# Reading the interface between a nanobody and ribonuclease VapC

The target is the bacterial ribonuclease VapC: MTVLADTSVWIDHWQRGNPRLAQLLEGSAVVIHPFVLGEIALGHVTARAEVLADLATLESPRVAEHDEVLALIERRRLWGRGIGWVDAHLLASALLDRIRLWTLDARLARVARELGAAA

The starting binder is a 113-residue nanobody: DVQLQASGGGSVQAGGSLRLSCVASQNIDIFRALGWYRQVPGSQRERVALIYDDKIKYAGSVEGRFTISRDNAKNSIYLQMNNLKPEDSAVYYCRATGRRGYWGQGTQVTVSS

Predicted starting complex, target first:
């Protein structure tokens, strides 16, 4: 099953190593969302050029339209759950592409489980 | 589905030059990353050169000798290889990545001393 790893998983990997992510990368089972790439690009990134080049070679899921994400928020009552706009986009992409969202953020993970999209 | 066809390999003496070409069946503007990789038998495939978001990165072993380029009008990616060394001998593969990743068929480069 293909996994969409959010920013928290990537940061954890670079800081402490993440054996599960490393294994999934070896198996070509990880996709990167363009908005996750954007969050990483805005952050404090050690070896920035290397990291961004590596991420650019990964496949990406579909990006939901703005109104599709707004509709998802309303239909599934995602407001007030402590998740952000990027998180909502990740959930939408996971549902569109029928892939699993992996996050270390407990609030986002809980929402993903409720939607049947948790890794 | 996108097909990539690599060509331009061959045999050359050390110090020589070769130009590899990779032609895509679709517009290459849609890809976030365009690259060349190489592999010798018994080793892992190595990234040699990459274009991503209008930036270019080379493997240290080829920097200053190899140049990656693109021609969007011809749906083509190129690798100009100058001052070739015997250790550059390998099968070379092009790759294009956006939503999905696609590999070209390999083209053999052989550099004799």
């Amino acid at each position: 099953m293909t996994v969409l790893a959010d920013t928290s998983v990537w940061i954890d990997h670079w800081q402490r190593g993440n054996p599960r992510l490393a294994q999934l990368l070896e198996g070509s089972a990880v996709v990167i969302h363009p908005f996750v790439l954007g969050e990483i690009a805005l952050g404090h990134v050690t070896a920035r050029a290397e990291v961004l080049a590596d991420l650019a070679t990964l496949e990406s899921p579909r990006v939901a339209e703005h109104d599709e994400v707004l509709a998802l928020i309303e239909r599934r009552r995602l407001w007030g759950r402590g998740i952000g706009w990027v998180d909502a986009h990740l959930l939408a992409s996971a549902l569109l592409d029928r892939i699993r969202l992996w996050t270390l953020d407990a609030r986002l993970a809980r929402v993903a489980r409720e939607l049947g999209a948790a890794a | 589905d996108v097909q990539l066809q690599a060509s331009g390999g061959g045999s050359v003496q050390a110090g020589g030059s070769l130009r590899l070409s990779c032609v895509a069946s679709q517009n290459i503007d849609i890809f976030r990353a365009l690259g060349w990789y190489r592999q010798v038998p018994g080793s892992q495939r190595e990234r040699v050169a990459l274009i991503y978001d209008d930036k270019i990165k080379y493997a240290g072993s080829v920097e200053g000798r190899f140049t990656i380029s693109r021609d969007n009008a011809k749906n083509s990616i190129y690798l100009q290889m100058n001052n070739l060394k015997p250790e550059d001998s390998a099968v070379y593969y092009c790759r294009a990545t956006g939503r999905r990743g696609y590999w070209g068929q390999g083209t053999q480069v052989t550099v004799s001393s």

The site centres on a helical stretch of the target, from Arg48 to Thr57, and the loop that follows, Leu58 to Arg62, with Ile32, Leu37 and Asp97 nearby. The nanobody's CDR2 faces the helix, while CDR1 and CDR3 meet its end and the loop. Numbering runs sequentially along each chain rather than following an antibody scheme.

All structures and outcomes here are computed, not measured. Each mutant is made from, and compared with, the best design so far, called the incumbent.

## 1. p.Tyr52Met

The binder's Tyr52, in CDR2, rests against Leu52, Ala53 and Ala56 on the target helix. With p.Tyr52Met, predicted binding strength shrinks sharply. The model cannot place the mutant reliably, so there are no new contacts to read. A flexible methionine probably covers this nonpolar patch less well than a broad, rigid ring.

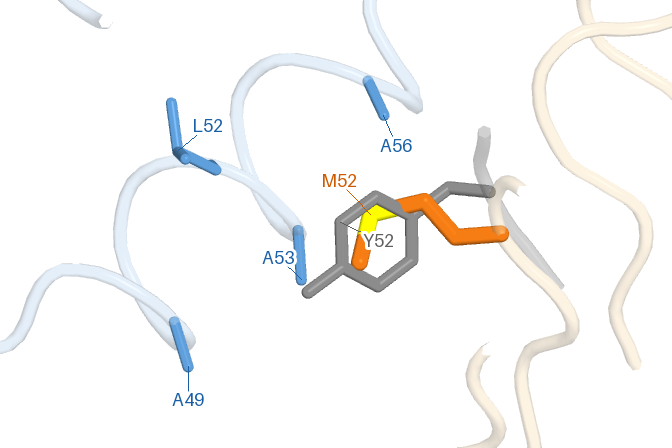
The p.Tyr52Met mutation beside target Ala49, Leu52, Ala53 and Ala56, with the old side chain gray, the new one orange and target residues blue. Dashes in these pictures mark polar contacts in a single prediction; the discussion ignores those that don't recur across predictions.

## 2. p.Arg32Ile

In CDR1, the binder's Arg32 lies against target Ala56 and hydrogen-bonds to Ser60 and the backbone of Ala56 and Leu58. The p.Arg32Ile variant looks like a far worse binder in the prediction, with no dependable docking. Helix ends expose carbonyl oxygens that welcome hydrogen-bond donors, and isoleucine's side chain has none, which may explain the loss.

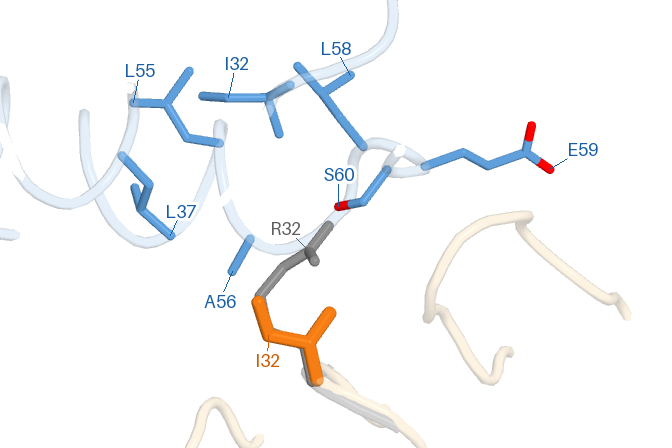
The p.Arg32Ile variant overlaid on the incumbent's pose, near target residues including Ala56, Leu58 and Ser60.

## 3. p.Thr97Ser

The binder's Thr97, in CDR3, sits against target Thr57 and Leu58. What p.Thr97Ser does to predicted binding is reduce it greatly, leaving the complex uncertain. Serine keeps the hydroxyl but lacks the methyl group, suggesting that threonine's branched shape matters for packing or for holding the loop.

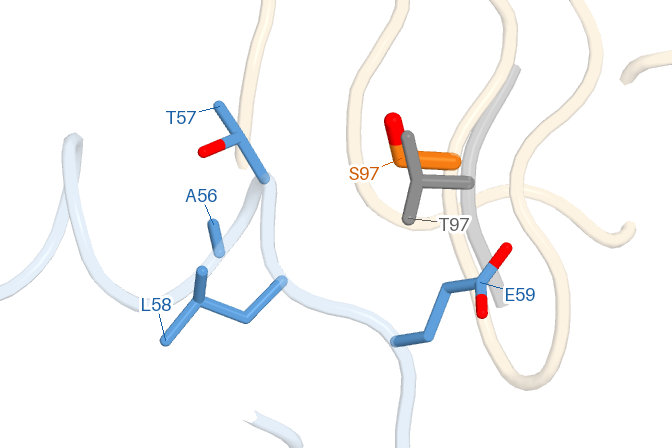
The p.Thr97Ser mutation beside target Ala56, Thr57, Leu58 and Glu59.

## 4. p.Gly101Trp

Gly101, in the binder's CDR3, hydrogen-bonds through its backbone to target Glu59. The binder bearing p.Gly101Trp is predicted to underperform the incumbent badly. No trustworthy arrangement emerges, perhaps because the bulky indole cannot fit where the backbone approaches Glu59.

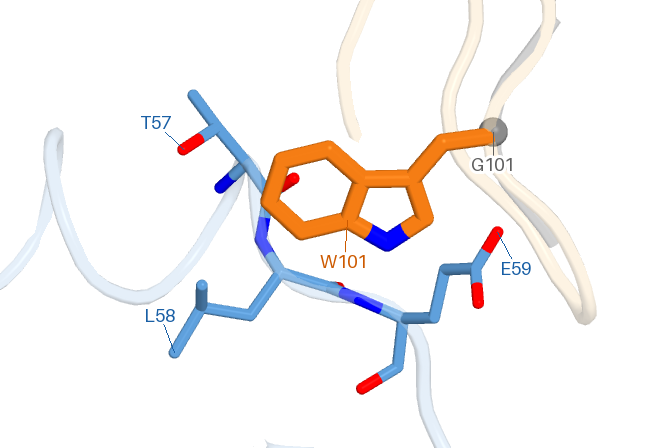
The p.Gly101Trp variant overlaid on the incumbent's pose, near target Thr57, Leu58 and Glu59.

## 5. p.Arg95Met

At the base of CDR3, the binder's Arg95 hydrogen-bonds to the backbone of target Thr57. For p.Arg95Met, computed binding strength falls steeply, and the docking is unresolved. Methionine has much of arginine's length but cannot donate a hydrogen bond, so the polar tip seems important.

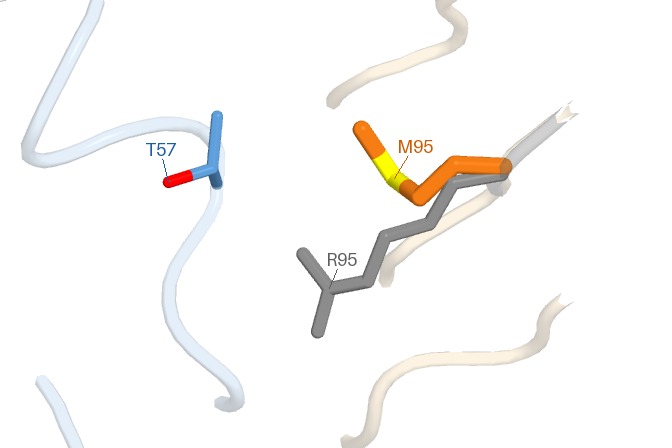
The p.Arg95Met variant overlaid on the incumbent's pose, near target Thr57.

## 6. p.Gly98Asn

The binder's Gly98, in CDR3, only grazes target Leu58, Glu59 and Ser60. The p.Gly98Asn variant looks like a worse binder than the incumbent in the model.

Asparagine merely brushes Leu58, but contacts shift around it. The binder's Arg32 loses its hydrogen bond to target Ser60, and its Thr97 leaves target Leu58. Meanwhile, binder Arg99 engages Ser60 more closely, and binder Gln44 meets target Glu26. The cost may come from this rearrangement.

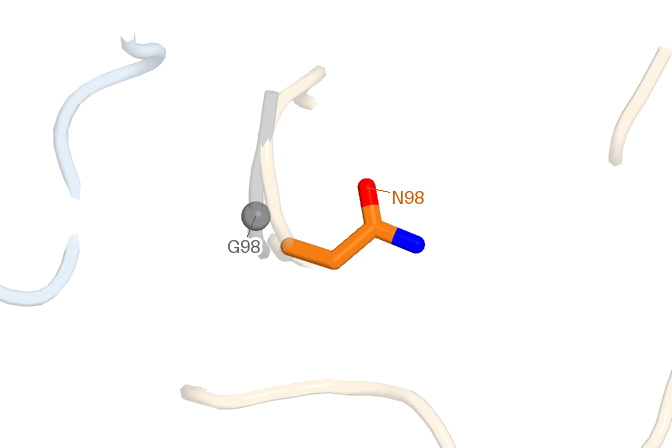
The p.Gly98Asn mutation, with no target residue close enough to draw.

## 7. p.Arg99Ser

Arg99, in the binder's CDR3, forms a salt bridge with target Asp97 and a backbone-to-backbone hydrogen bond with Ser60. It also lies against target Arg62, despite their like charges. The predicted effect of p.Arg99Ser is to reduce binding drastically, with no reliable complex. Serine could still make the backbone bond, so lost reach and charge are the likelier causes.

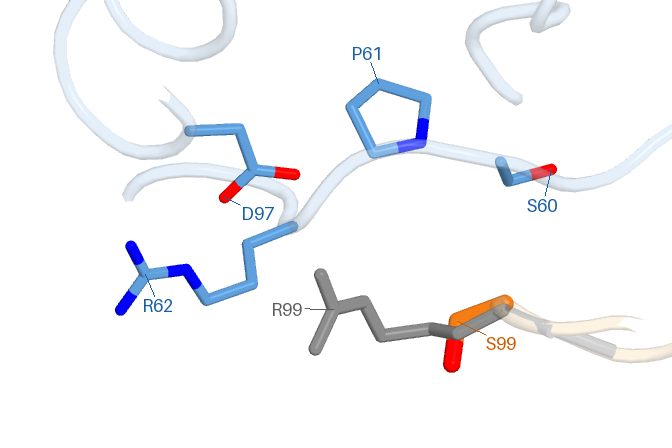
The p.Arg99Ser mutation beside target Ser60, Pro61, Arg62 and Asp97.

## 8. p.Lys57Ile

The binder's Lys57, in CDR2, lies against target Glu50 and forms a salt bridge with it. The binder bearing p.Lys57Ile is predicted to outperform the incumbent, and the mutation is carried forward.

Isoleucine nestles against target Ala49, Glu50 and Ala53, while binder Thr97 loses touch with target Leu58. An exposed salt bridge often earns little, because water solvates both charges well. Covering the helix's alanines plausibly earns more.

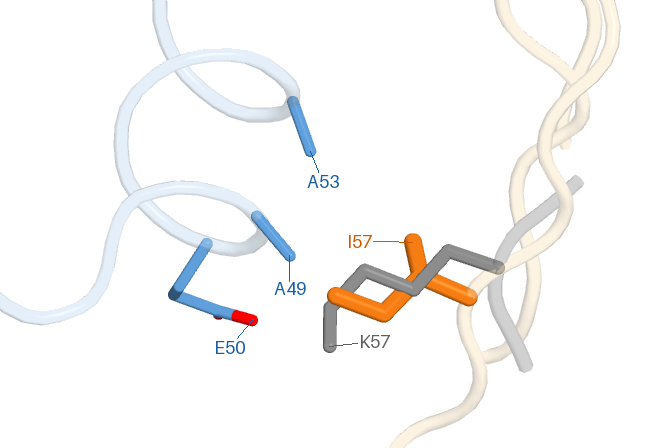
The p.Lys57Ile mutation beside target Ala49, Glu50 and Ala53.

## 9. p.Arg99Leu

In the new incumbent, binder Arg99 still contacts target Ser60, Arg62 and Asp97. With p.Arg99Leu, predicted binding strength drops heavily, and the model settles on no convincing placement. Leucine offers nonpolar bulk, but that apparently cannot replace the charge pairing with Asp97.

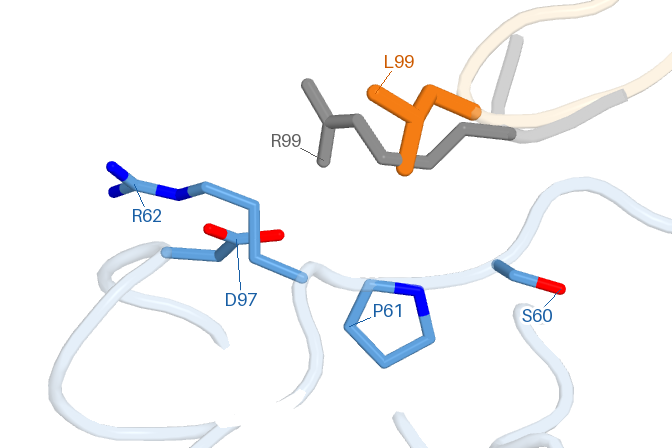
The p.Arg99Leu mutation beside target Ser60, Pro61, Arg62 and Asp97.

## 10. p.Tyr52Arg

The binder's Tyr52 now hydrogen-bonds to the backbone of target Ala49, besides covering Leu52, Ala53 and Ala56. The p.Tyr52Arg variant looks like a much worse binder in the computation, and its position is uncertain. Arginine brings charge to a nonpolar patch and, like methionine, lacks the ring that seems to suit it.

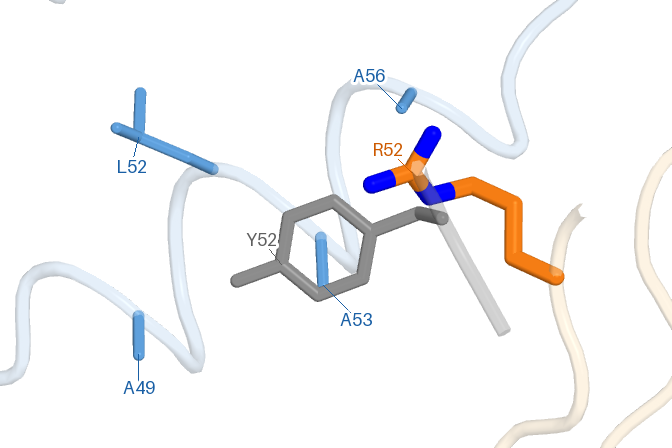
The p.Tyr52Arg mutation beside target Ala49, Leu52, Ala53 and Ala56.

## 11. p.Leu50Tyr

The binder's Leu50, in CDR2, fits against target Ala53 and Thr57. What p.Leu50Tyr does to modelled binding is weaken it severely, leaving no credible docking. The space against the helix is probably too tight for a longer, rigid side chain.

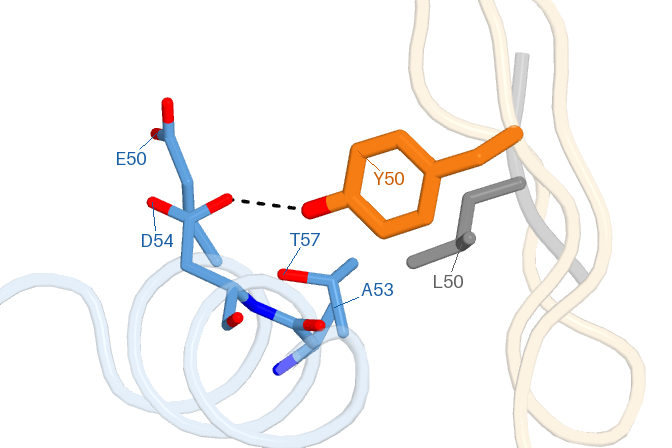
The p.Leu50Tyr mutation beside target Glu50, Ala53, Asp54 and Thr57.

## 12. p.Arg95Asn

Binder Arg95 retains its hydrogen bond to the backbone of target Thr57. The binder bearing p.Arg95Asn is expected to fall far short of the incumbent, and cannot be placed with confidence. Asparagine can donate hydrogen bonds but is short. Taken with methionine, this suggests that the position needs both reach and a donor.

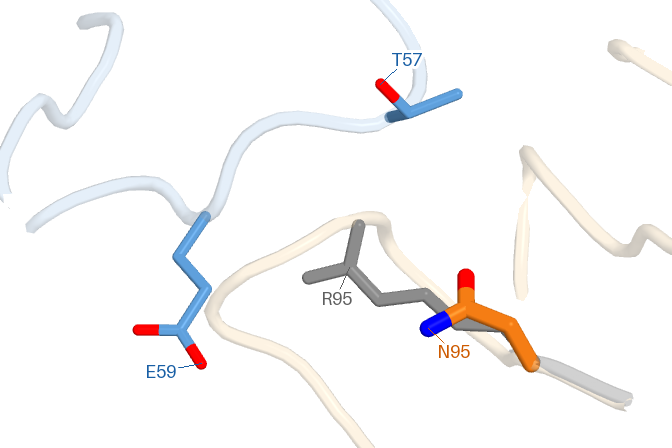
The p.Arg95Asn variant overlaid on the incumbent's pose, near target Thr57 and Glu59.

## 13. p.Arg99Thr

Binder Arg99 runs past target Ser60 and Arg62 to pair with Asp97. For p.Arg99Thr, predicted binding strength declines sharply, without a well-defined complex. Threonine is short and neutral, so it presumably leaves the aspartate unpaired, as serine would.

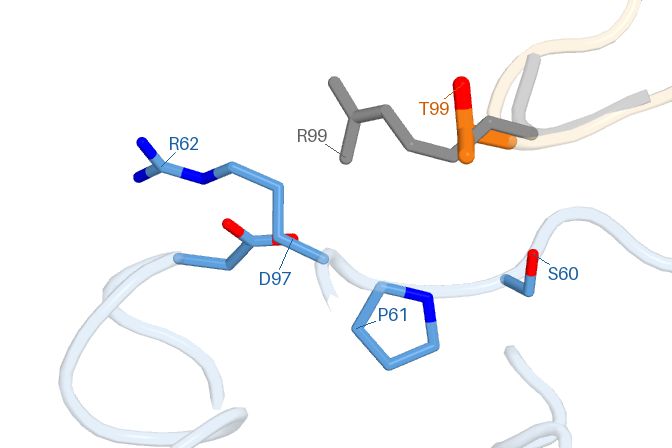
The p.Arg99Thr mutation beside target Ser60, Pro61, Arg62 and Asp97.

## 14. p.Arg99Tyr

Here the same binder arginine, which contacts target Ser60, Arg62 and Asp97, gives way to an aromatic ring. The p.Arg99Tyr variant looks like a far worse binder in the prediction.

Tyrosine lies against target Pro61 and Arg62. The backbone bond to Ser60 passes to binder Gly98, binder Thr97 touches target Glu59, and binder Tyr52 loses its bond to target Ala49. Every replacement tried at position 99 removes the salt bridge, making that the likeliest shared cause.

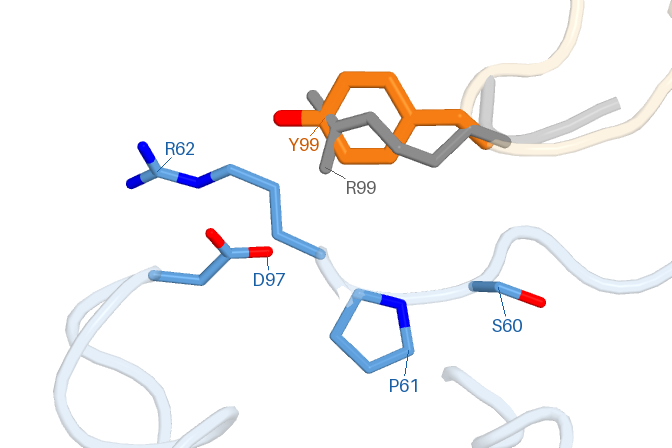
The p.Arg99Tyr mutation beside target Ser60, Pro61, Arg62 and Asp97.

## 15. p.Asp53Phe

The binder's Asp53, in CDR2, has no consistent contact with the target. The predicted effect of p.Asp53Phe is to improve binding, and it joins Ile57 in the incumbent.

Phenylalanine reaches target Leu37 and Ala56, while the neighbouring binder Tyr52 gives up Ala56. The ring probably helps by burying nonpolar surface that a short, charged aspartate leaves unused.

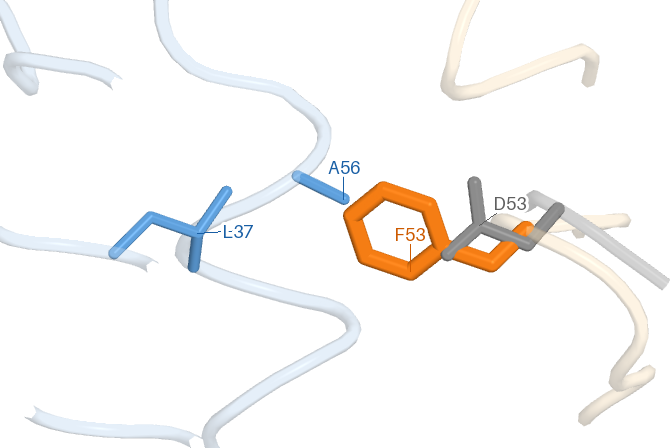
The p.Asp53Phe mutation beside target Leu37 and Ala56.

## 16. p.Phe53Leu

The binder's new Phe53 spans target Leu37 and Ala56. The binder bearing p.Phe53Leu is predicted to underperform the incumbent, so phenylalanine stays.

Leucine makes no lasting contact. Binder Tyr52 returns to target Ala56 but loses its bond to Ala49, and binder Ala33 loses a contact with target Thr57. Hydrophobicity alone seems insufficient without the ring's reach.

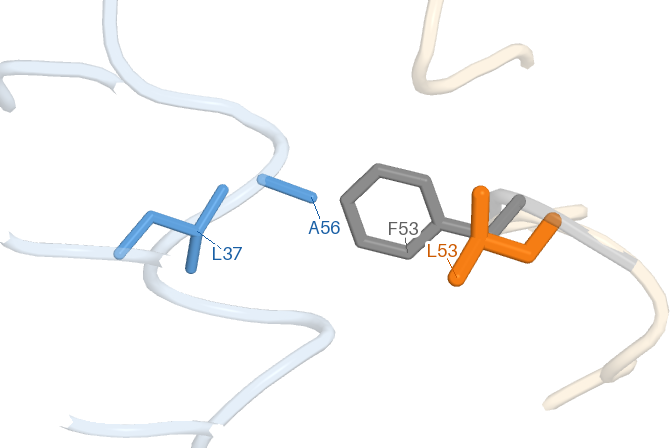
The p.Phe53Leu mutation beside target Leu37 and Ala56.

## 17. p.Gly98Asn

Binder Gly98 still skims target Leu58, Glu59 and Ser60, now in a design carrying Ile57 and Phe53. With p.Gly98Asn, predicted binding strength persists at about the same level, and the incumbent stands.

Asparagine again only brushes Leu58. Binder Arg99 gains a hydrogen bond to the Ser60 backbone and touches Pro61, while binder Ala33 leaves target Thr57. Binder Arg32 keeps its bond to Ser60 this time, which may explain why the same mutation costs less than in mutant 6.

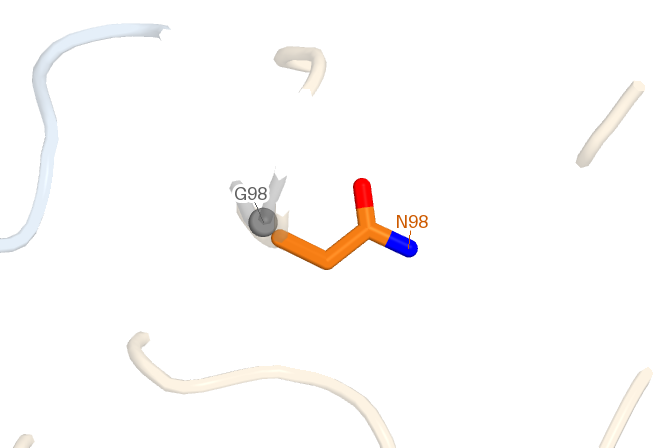
The p.Gly98Asn mutation, with no target residue near enough to be shown.

## 18. p.Thr97Asn

The binder's Thr97 now rests on target Thr57 alone. The p.Thr97Asn variant looks like a much worse binder in the model.

Asparagine keeps that contact and adds a hydrogen bond to the Thr57 backbone, while binder Arg99 draws closer to target Ser60. However, binder Ala33 leaves Thr57, and binder Tyr52 trades its bond to Ala49 for contact with Ala56. These shifts do not clearly explain so large a loss. As with serine, threonine's shape may be what is missing.

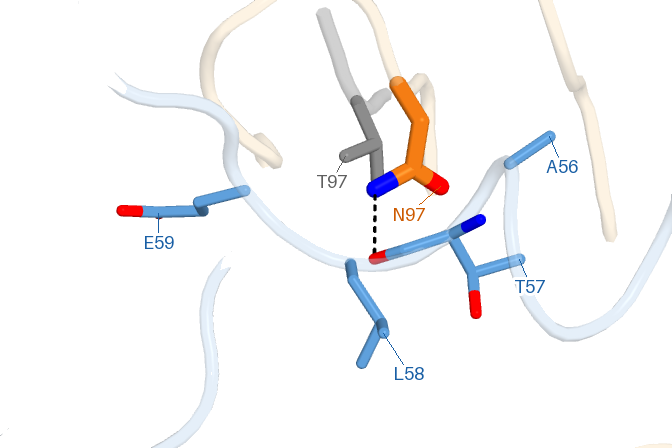
The p.Thr97Asn mutation beside target Ala56, Thr57, Leu58 and Glu59.

## 19. p.Gly101Ala

Binder Gly101 still meets target Glu59 through a backbone hydrogen bond. What p.Gly101Ala does to predicted binding is improve it, and the mutation is kept.

Alanine preserves the bond and adds packing against Glu59, while binder Arg99 gains contact with target Pro61. A methyl group seems to fit where tryptophan does not, and it may also steady the backbone.

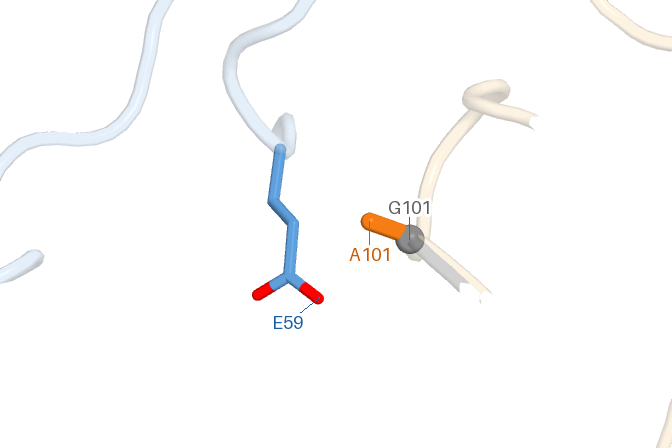
The p.Gly101Ala mutation beside target Glu59.

## The resulting design

The best design carries p.Asp53Phe + p.Lys57Ile + p.Gly101Ala: DVQLQASGGGSVQAGGSLRLSCVASQNIDIFRALGWYRQVPGSQRERVALIYFDKIIYAGSVEGRFTISRDNAKNSIYLQMNNLKPEDSAVYYCRATGRRAYWGQGTQVTVSS

It is predicted to bind far better than the starting nanobody, with a confidently modelled interface.

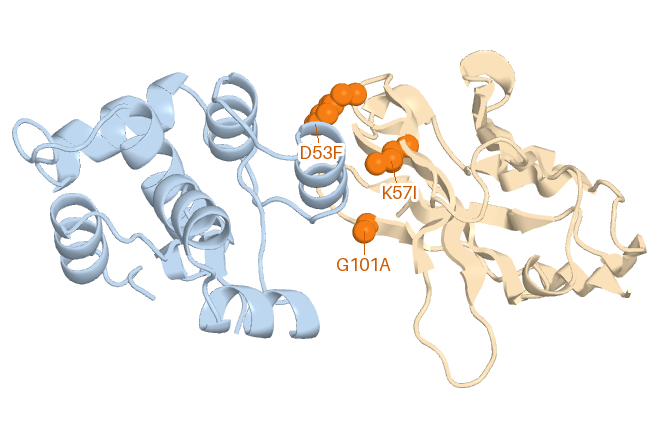
The whole final complex, with the target pale blue, the binder pale orange and side chains that differ from the start as orange spheres.

## What VapC wants from a binder

Along the target helix, the predictions favor nonpolar side chains of the right size. Binder Leu50 fits against Ala53 and Thr57, Tyr52 covers Ala49, Leu52 and Ala53, Phe53 reaches Leu37 and Ala56, and Ile57 rests on Ala49 and Glu50.

At the helix end and beyond, they favor long, positively charged donors: binder Arg32 and Arg95 for the target's backbone, and Arg99 for its Asp97. Tight spots favor threonine at binder position 97 and alanine at 101, while asparagine offers no gain over glycine at 98. The final model also pairs binder Arg47 with target Asp54 and binder Arg100 with target Glu59, and puts binder Lys55 near the like-charged target Arg48, but no mutant tests these.

The predictions argue against replacing the arginines at binder positions 32, 95 and 99, removing the rings at 52 and 53, reshaping Thr97, or crowding positions 50 and 101 with large aromatics.